Interviewer: Let's open on an arginine. It sits in a loop of the target, charged and exposed, and several binder residues crowd around it in the starting model. What protein is this, and what are we looking at?

Designer: The target is D,D-heptose 1,7-bisphosphate phosphatase from Candidatus Woesearchaeota, an enzyme that removes a phosphate from a sugar. The binder is a 73-residue miniprotein. Structures and outcomes alike are computed, not measured, so experiments might tell a different story.

Interviewer: Here are the two chains, each numbered from its first residue.

Target sequence: MSKAIFLDRDGVINQEVQFVARPEEFHVLDNSILALKLLMGTDYKLIIITNQSGMGYGYYSEEDYQAVTNKMVKIFAEEGIVIDAIYHCPHRYEEKCDCRKPGTGMLDKAKKEFGIDYERSWFVGDKTSDIKAGENIGVKTILVLTGAGGKDGRYDVKPDFVAADFLEAVHFITTPK

Starting binder sequence: QKFTEEDEVAIYIVLDLLEQTNGDYSKEFNEIMKGLEEGKDKEKLKKEYEKLQKKAPKMFEKEFDKVYERVFQ

Backbone model:
Amino acid sequence: MSKAIFLDRDGVINQEVQFVARPEEFHVLDNSILALKLLMGTDYKLIIITNQSGMGYGYYSEEDYQAVTNKMVKIFAEEGIVIDAIYHCPHRYEEKCDCRKPGTGMLDKAKKEFGIDYERSWFVGDKTSDIKAGENIGVKTILVLTGAGGKDGRYDVKPDFVAADFLEAVHFITTPK
Amino acid sequence: QKFTEEDEVAIYIVLDLLEQTNGDYSKEFNEIMKGLEEGKDKEKLKKEYEKLQKKAPKMFEKEFDKVYERVFQ
Repeated sequence: MSKAIFLDRDGVINQEVQFVARPEEFHVLDNSILALKLLMGTDYKLIIITNQSGMGYGYYSEEDYQAVTNKMVKIFAEEGIVIDAIYHCPHRYEEKCDCRKPGTGMLDKAKKEFGIDYERSWFVGDKTSDIKAGENIGVKTILVLTGAGGKDGRYDVKPDFVAADFLEAVHFITTPK
Repeated sequence: QKFTEEDEVAIYIVLDLLEQTNGDYSKEFNEIMKGLEEGKDKEKLKKEYEKLQKKAPKMFEKEFDKVYERVFQ
């Protein structure tokens, strides 16, 4: 069974701005590149789990989302970074999907696809919906203070660690306890 | 104030949209909704909401208006 780090995209990997709907709006955080490069030396599966409700509400298309994703993957390839999987939820609220965080549908798919051992795995996110999703599947959770920094305030959560950014989260994950 | 199921749907849609933006709008919106639910001063909360509507992203105007009509009439 594999250990994983589940990651939110916006606010963890890249700067959170008004909808990241086009490639020119996508800016990877310097410390997140460093964090991902450190993870390349480990056996963690790296799995991005991202809510993209703006698609369901019609603010941007699947083509727009794919263009941003292609830019991200290109930036990562230039830095020697490989992501094992990227899952997104494109639905609006009233569609009642199983995938939008804090729902676990994307995480359930990843567990099945990669044989994930949740006891050895982490969820790193900037929103309380991320931490709640991690709590719902029983992985360890880290709230980062980049992006929303937990200020979304939607869910009552108890992250296992609070980090200034993704780099500090990775240092915490990879330091022997 | 109790929220109906339809009120909650309208509220959740705004929260979903605000989660994808940069700013403090999500916290401010959520505090107003919690205040209504807890029975705090509705006229004060209405004025706070109207101020939020003016500064929130214009692209969400329809969704903000729907919540306003449902919870403040």

Interviewer: So which arginine is it, and what surrounds it?

Designer: It is target Arg154. In the starting model, binder Asp16 and Glu19 form salt bridges with it, while Tyr12 and Leu15 pack against it. All four lie on the binder's first helix. Nearby, the target offers a second arginine, Arg100, and the aromatics Phe19, Tyr57, Tyr59 and Tyr93. The acidic Asp152 sits close to Arg154 in the same loop.

Interviewer: The first trial is p.Glu63Met, in the binder's fourth helix. What does Glu63 do?

Designer: Very little: it only grazes target Tyr59. The substitution comes out level in the prediction, so the parent sequence stays as it is. Met63 makes the same glancing contact. Asp16 trades its hydrogen bond with target Tyr57 for one with Ser53, with no net gain. The likely reason is simply that position 63 sits at the margin.

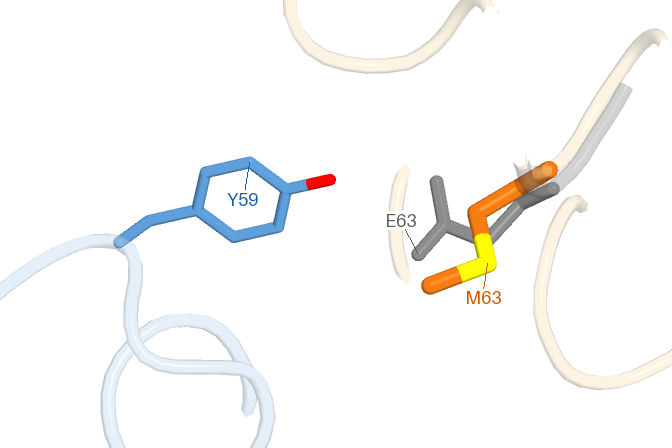
Binder p.Glu63Met beside target Tyr59, with the old side chain in gray, the new one in orange and the target's residues in blue. Here and below, any dashes link polar atoms that lie close in one sampled model; the discussion ignores those that don't recur across predictions.

Interviewer: Next is p.Met59Tyr, in a binder loop. What would tyrosine replace?

Designer: Met59 packs against target Phe19 and Tyr59, and its backbone hydrogen-bonds to that same target tyrosine. The substitution is disfavored by the calculation, and the parent sequence is kept. The model finds no dependable position for the new side chain. Tyrosine is bulkier than methionine, and this spot may not accommodate it.

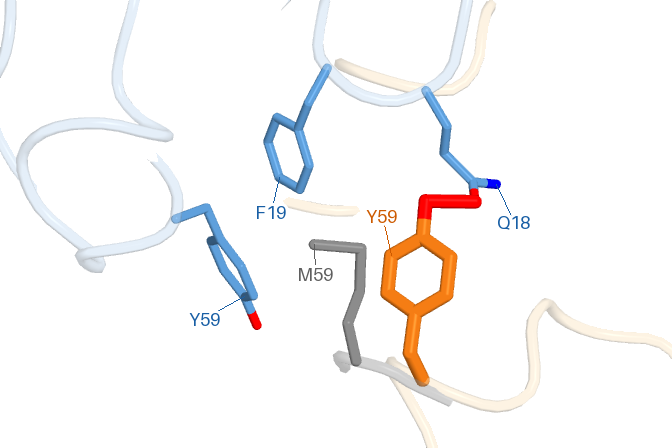
Binder p.Met59Tyr near target Gln18, Phe19 and Tyr59.

Interviewer: Then tyrosine at another position, p.Gln20Tyr, on the first helix.

Designer: Gln20 packs on target Phe19, Gln52 and Ser53, and its side chain hydrogen-bonds to the backbone of Gly54. The predicted effect is neutral, and the parent sequence doesn't change. Tyr20 still packs on Phe19, adds Gln18, and hydrogen-bonds to Ser53 and to the backbone of Ser53 and Gly54. Tyrosine has both a ring and a polar group, which probably lets it stand in for glutamine.

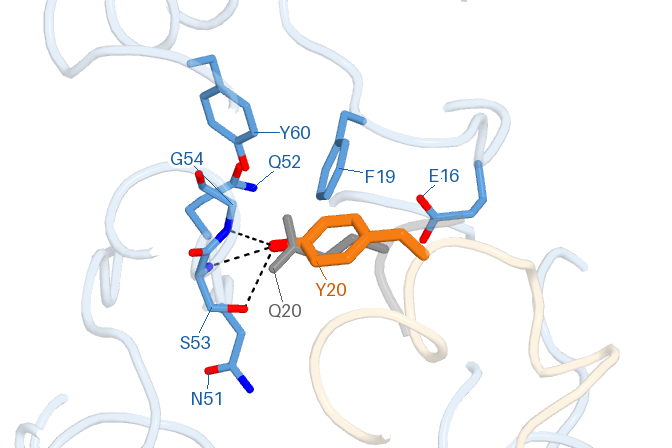
Binder p.Gln20Tyr with target Phe19, Gln52, Ser53 and Gly54 among the residues drawn.

Interviewer: Now one beside our arginine: p.Tyr12Asn. A large aromatic gives way to a small polar residue.

Designer: Tyr12 packs on target Tyr93 and Arg154. The substitution comes out ahead in the prediction, so Asn12 joins the parent sequence. Asn12 still packs on Tyr93, but now hydrogen-bonds to Arg154. Asp16 also shifts, leaving Tyr57 and packing on Tyr93. A plausible reading is that a compact polar group suits the space beside the arginine better than a bulky ring.

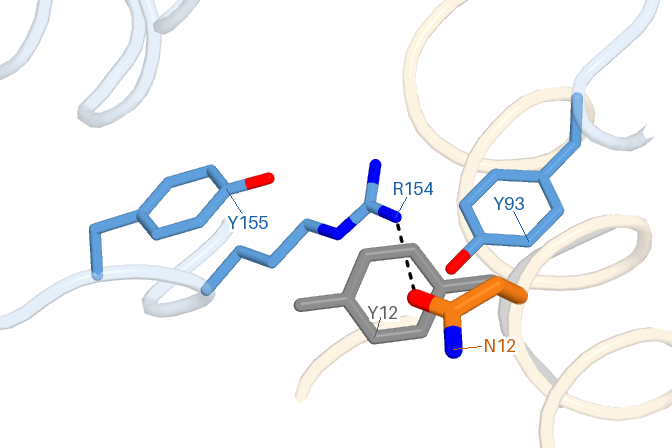
Binder p.Tyr12Asn near target Tyr93, Arg154 and Tyr155.

Interviewer: With Asn12 in place, the next trial is p.Asp16Arg. What is at stake there?

Designer: Asp16 packs on target Tyr93 and forms salt bridges with both Arg100 and Arg154. The variant is predicted to bind far worse, and the parent sequence stands. The new arginine has no reliable position in the model. Reversing the charge puts positive against positive, which likely accounts for much of the loss.

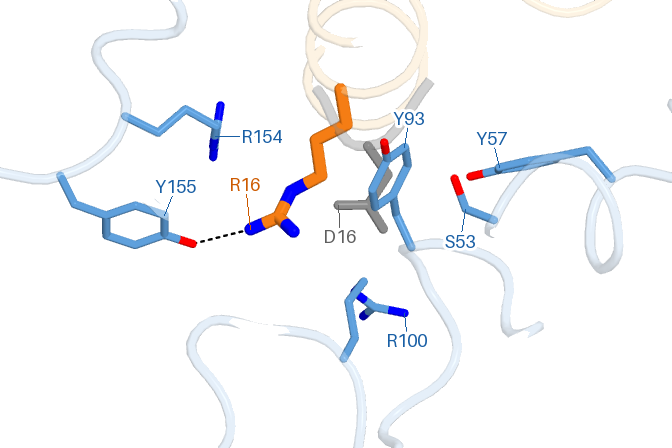
Binder p.Asp16Arg facing target Arg100 and Arg154, with Ser53, Tyr57, Tyr93 and Tyr155 also drawn.

Interviewer: And a gentler change at the same place, p.Asp16Asn? It is nearly the same size, without the charge.

Designer: The same two salt bridges are at stake. This one comes out behind in the prediction, though not as far behind as the arginine, and Asp16 is retained. Asn16 hydrogen-bonds to target Ser53 and still packs on Tyr93, but both salt bridges are gone. That suggests the negative charge itself matters here.

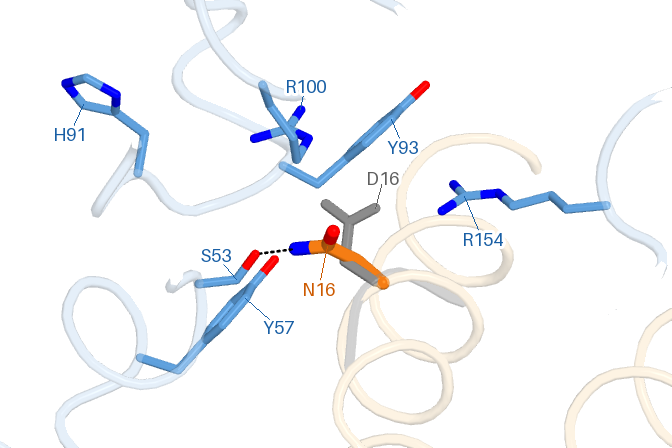
Binder p.Asp16Asn with target Ser53, Tyr93, Arg100 and Arg154 among the residues drawn.

Interviewer: On to the second helix, with p.Lys27Glu, another charge reversal.

Designer: Lys27 lightly brushes target Lys151 and Asp152. The calculation sees no real difference, and the parent sequence keeps its lysine. Glu27 brushes the same two residues. With one positive and one negative neighbor on the target, reversing the charge may roughly cancel out.

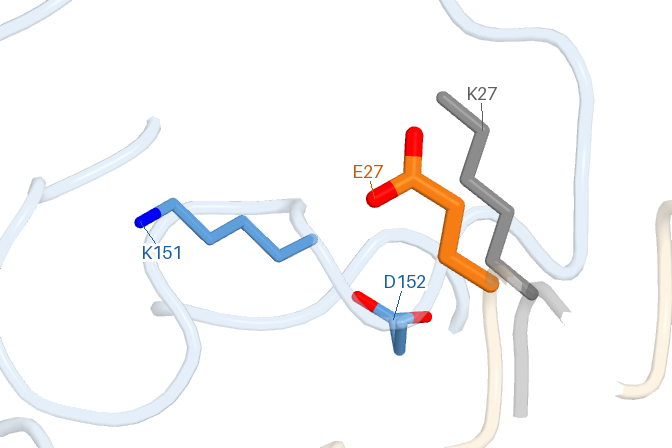
Binder p.Lys27Glu near target Lys151 and Asp152.

Interviewer: Back to the loop for p.Met59Ile. This time the replacement is nonpolar and not aromatic.

Designer: In the current parent sequence, Met59 packs on target Gln18, Phe19 and Tyr59, with its backbone hydrogen bond to Tyr59. The trial ends in a tie, and methionine stays. Ile59 reproduces every one of those contacts. Both side chains are nonpolar and of moderate size, which probably explains the match.

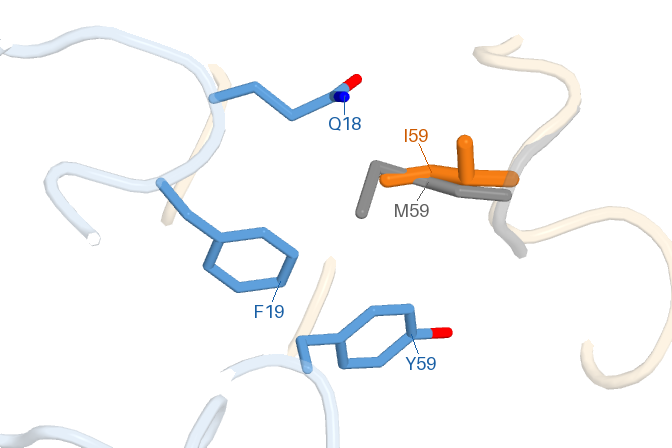
Binder p.Met59Ile near target Gln18, Phe19 and Tyr59.

Interviewer: Next, p.Asn30Arg on the second helix. It brings a much longer side chain.

Designer: Asn30 makes only slight contact with target Gly153 and Arg154. The predicted effect is negative, and the parent sequence is unchanged. That may surprise, because Arg30 packs on Gly153 and hydrogen-bonds to the backbone of Asp152 and Gly153. Meanwhile, Gln20 loses its packing on Gln52 and its hydrogen bonds to the backbone of Ser53 and Gly54. Those losses may outweigh the local gains.

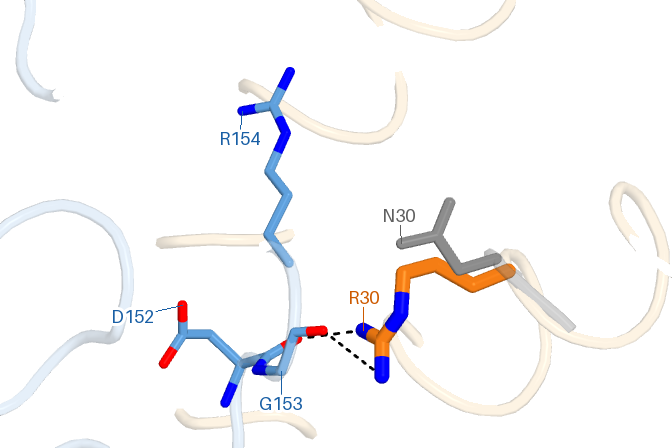
Binder p.Asn30Arg near target Asp152, Gly153 and Arg154.

Interviewer: Position 27 again, now p.Lys27Val, with no charge at all.

Designer: The lysine still only skims target Lys151 and Asp152. Valine is predicted to bind about as well, so the parent sequence remains. Val27 skims the same pair. Positive, negative and nonpolar side chains all score alike here, presumably because none of them engages the target much.

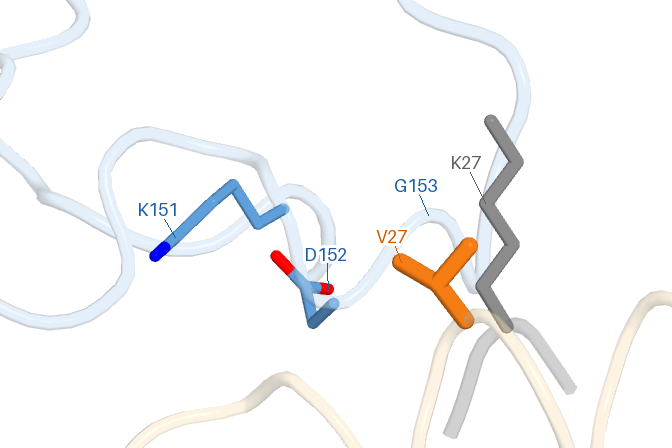
Binder p.Lys27Val near target Lys151, Asp152 and Gly153.

Interviewer: Then p.Leu17Gly, in the middle of the first helix. What does the leucine hold?

Designer: Leu17 packs against target Tyr57 and Tyr59. Removing its side chain is strongly disfavored by the calculation, and the parent sequence keeps Leu17. Gly17 has no lasting contact with the target. Elsewhere, Val9 loses its packing on Tyr93, and Gln20 loses some of its contacts. The simplest inference is that the two tyrosines need a nonpolar side chain to pack against.

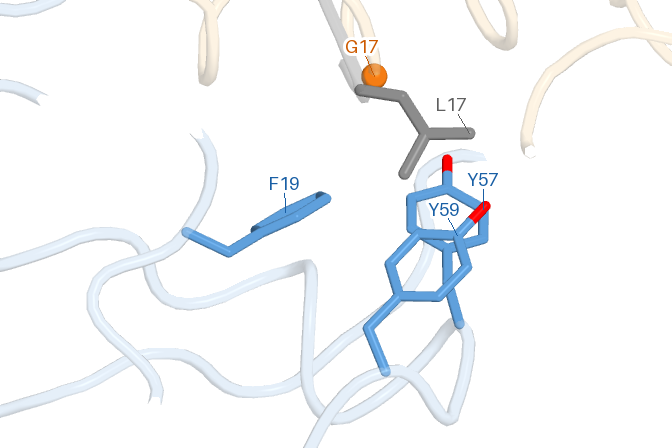
Binder p.Leu17Gly near target Phe19, Tyr57 and Tyr59.

Interviewer: Now a pair on or near the second helix: p.Asp24Glu/p.Lys27Gly. One keeps its charge and the other loses its side chain.

Designer: Asp24 has no steady contact with the target, and Lys27 just grazes Lys151 and Asp152. Together they come out ahead in the prediction, and both enter the parent sequence. Glu24 still has no steady contact, while the backbone of Gly27 hydrogen-bonds with the backbone of Asp152. Glycine's lack of a side chain may permit that closer approach. Still, the two substitutions were never separated, so neither can claim the gain.

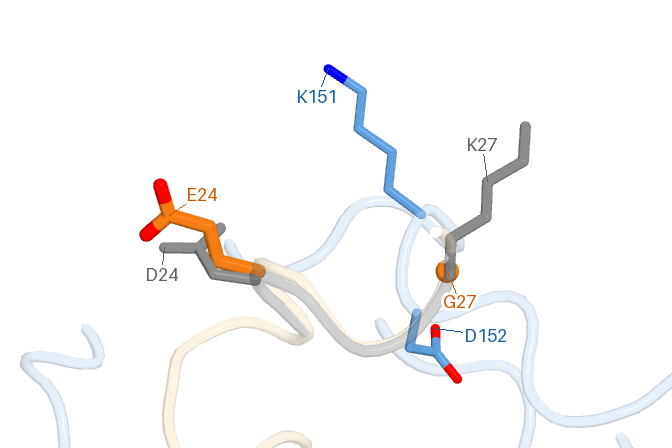
Binder p.Asp24Glu/p.Lys27Gly near target Lys151 and Asp152.

Interviewer: Position 20 returns with p.Gln20Glu. The shape is similar, but a negative charge is added.

Designer: Gln20 now packs on target Phe19 and Gln52 and hydrogen-bonds to Tyr60 and to the backbone of Ser53 and Gly54. The substitution neither helps nor hurts in the prediction, and glutamine stays. Glu20 keeps all those contacts and adds packing on Ser53. Its similar size and polarity probably let it do the same job.

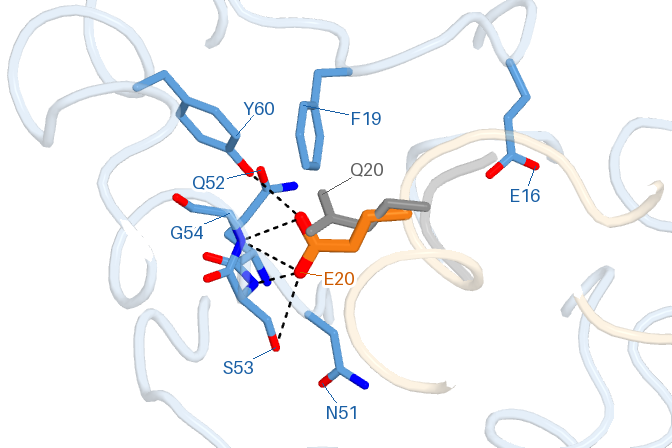
Binder p.Gln20Glu with target Phe19, Gln52, Ser53, Gly54 and Tyr60 among the residues drawn.

Interviewer: Another pair: p.Asp16Met/p.Glu63Phe. Both acidic residues become nonpolar.

Designer: Asp16 holds its salt bridges with target Arg100 and Arg154 and packs on Tyr93 and Arg100. Glu63 merely grazes Tyr59. The pair falls far behind in the prediction, and neither substitution is carried forward. The model places neither new side chain with confidence. Losing the charge opposite two arginines is a likely contributor, but Phe63 was not tried alone, so its share is unknown.

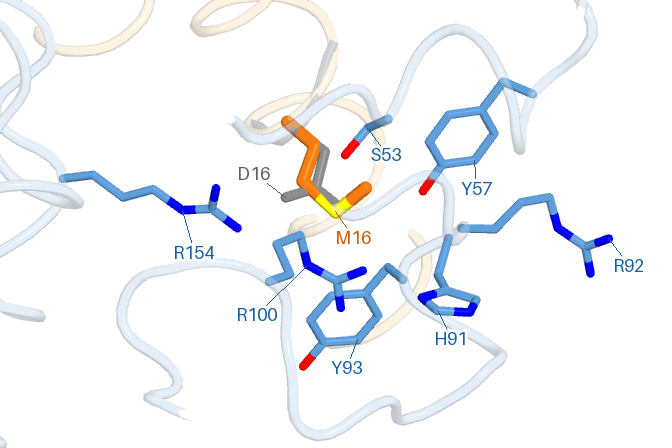
Binder p.Asp16Met, from the p.Asp16Met/p.Glu63Phe trial, laid onto the earlier design's pose near target Tyr93, Arg100 and Arg154.

Interviewer: Next is p.Ser26Ala, which strips one hydroxyl from the second helix.

Designer: Ser26 hydrogen-bonds to the backbone of target Asp152. Even so, alanine is favored by the calculation, and Ala26 joins the parent sequence. It packs on Asp152 instead. Gln20 gains a hydrogen bond to Gln52, and Thr21 packs on Phe19. Perhaps a small nonpolar side chain fits this close contact more easily, though the contacts alone don't settle why it outdoes a hydrogen bond.

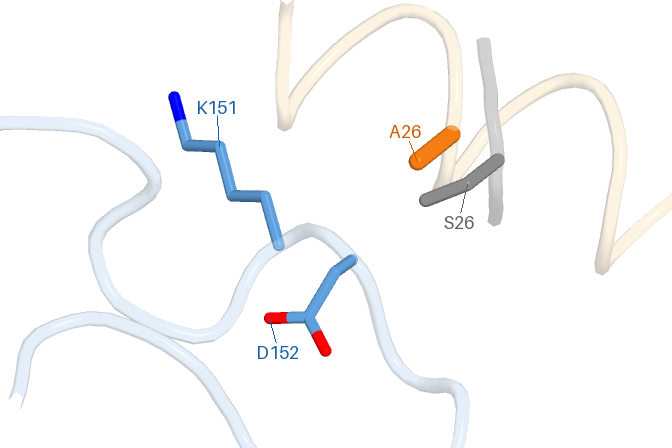
Binder p.Ser26Ala near target Lys151 and Asp152.

Interviewer: And p.Asp16Glu/p.Gln20Asn? One side chain grows longer, the other shorter, and the charge is preserved.

Designer: Asp16 has its two salt bridges and its packing on target Tyr93. Gln20 packs on Phe19 and Gln52 and hydrogen-bonds to Gln52, Tyr60 and the backbone of Ser53 and Gly54. The double variant is predicted to bind much worse, and the parent sequence holds. Glu16 keeps both salt bridges but loses Tyr93, while Asn20 keeps only its packing on Phe19. The shorter Asn20 may not reach its old partners, but the blame can't be divided between the two.

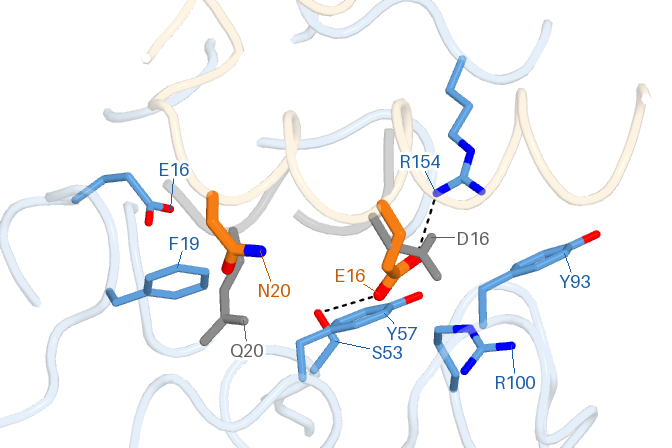
Binder p.Asp16Glu/p.Gln20Asn with target Phe19, Ser53, Tyr93, Arg100 and Arg154 among the residues drawn.

Interviewer: Finally for our arginine's neighbor, p.Asn12Glu. An acid next to Arg154 sounds natural.

Designer: Asn12 packs on target Tyr93 and hydrogen-bonds to Arg154. The substitution comes out behind in the prediction, so Asn12 stays. Glu12 does form a salt bridge with Arg154 and still packs on Tyr93, but Asp16 moves off Tyr93 and back to Tyr57. That shift may be part of the cost, though the contacts don't fully explain it.

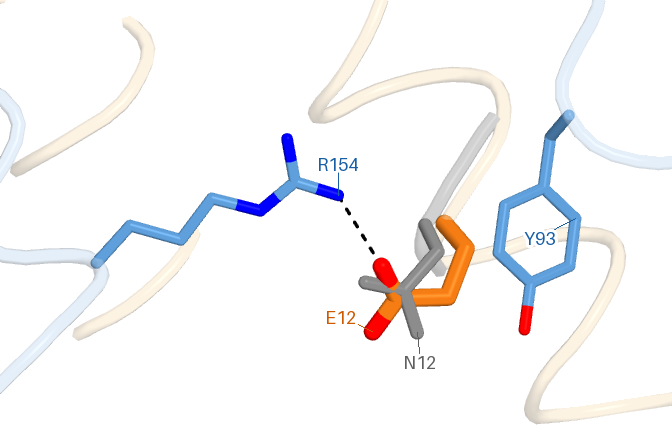
Binder p.Asn12Glu near target Tyr93 and Arg154.

Interviewer: Which sequence stands at the end?

Designer: The parent sequence carrying p.Tyr12Asn/p.Asp24Glu/p.Lys27Gly/p.Ser26Ala. It is predicted to bind far better than the start.

Final binder sequence: QKFTEEDEVAINIVLDLLEQTNGEYAGEFNEIMKGLEEGKDKEKLKKEYEKLQKKAPKMFEKEFDKVYERVFQ

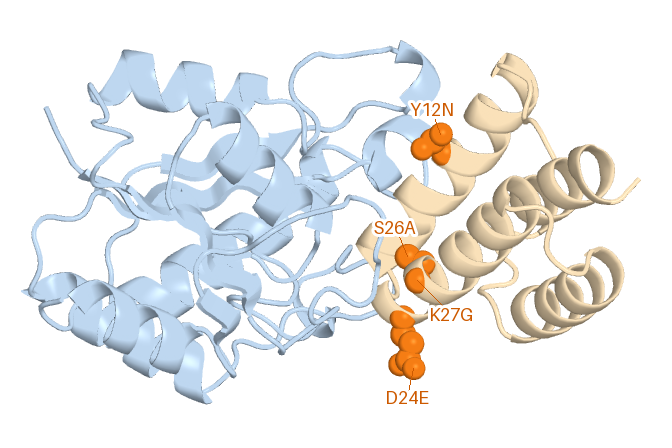
The whole final complex, with the target in pale blue, the binder in pale orange and the side chains that differ from the start as orange spheres.

Interviewer: What, then, does this target want from a binder?

Designer: The predictions favor a first helix that combines charge with nonpolar packing. Position 16 wants aspartate, facing target Arg100 and Arg154. Neutral or positive replacements fall behind, and glutamate failed only alongside a change at 20, so it remains unresolved. Position 17 wants a nonpolar side chain such as leucine against Tyr57 and Tyr59, and glycine there is best avoided.

Interviewer: And beside Arg154?

Designer: At position 12, asparagine is preferred over both tyrosine and glutamate. One more salt bridge is not automatically a gain. Position 20 tolerates glutamine, glutamate or tyrosine, all able to reach the Ser53 and Gly54 backbone. Asparagine is doubtful, having been tried only with the change at 16.

Interviewer: What about the second helix and the loop?

Designer: Near Asp152, small residues do well: alanine at 26, and glycine at 27, although that glycine arrived with glutamate at 24. Arginine at 30 is disfavored despite its new hydrogen bonds. In the loop, position 59 accepts methionine or isoleucine against Phe19 and Tyr59, but not tyrosine. The broader lesson is to judge a substitution by what it does to the whole interface, because a new local contact can come at a neighbor's expense.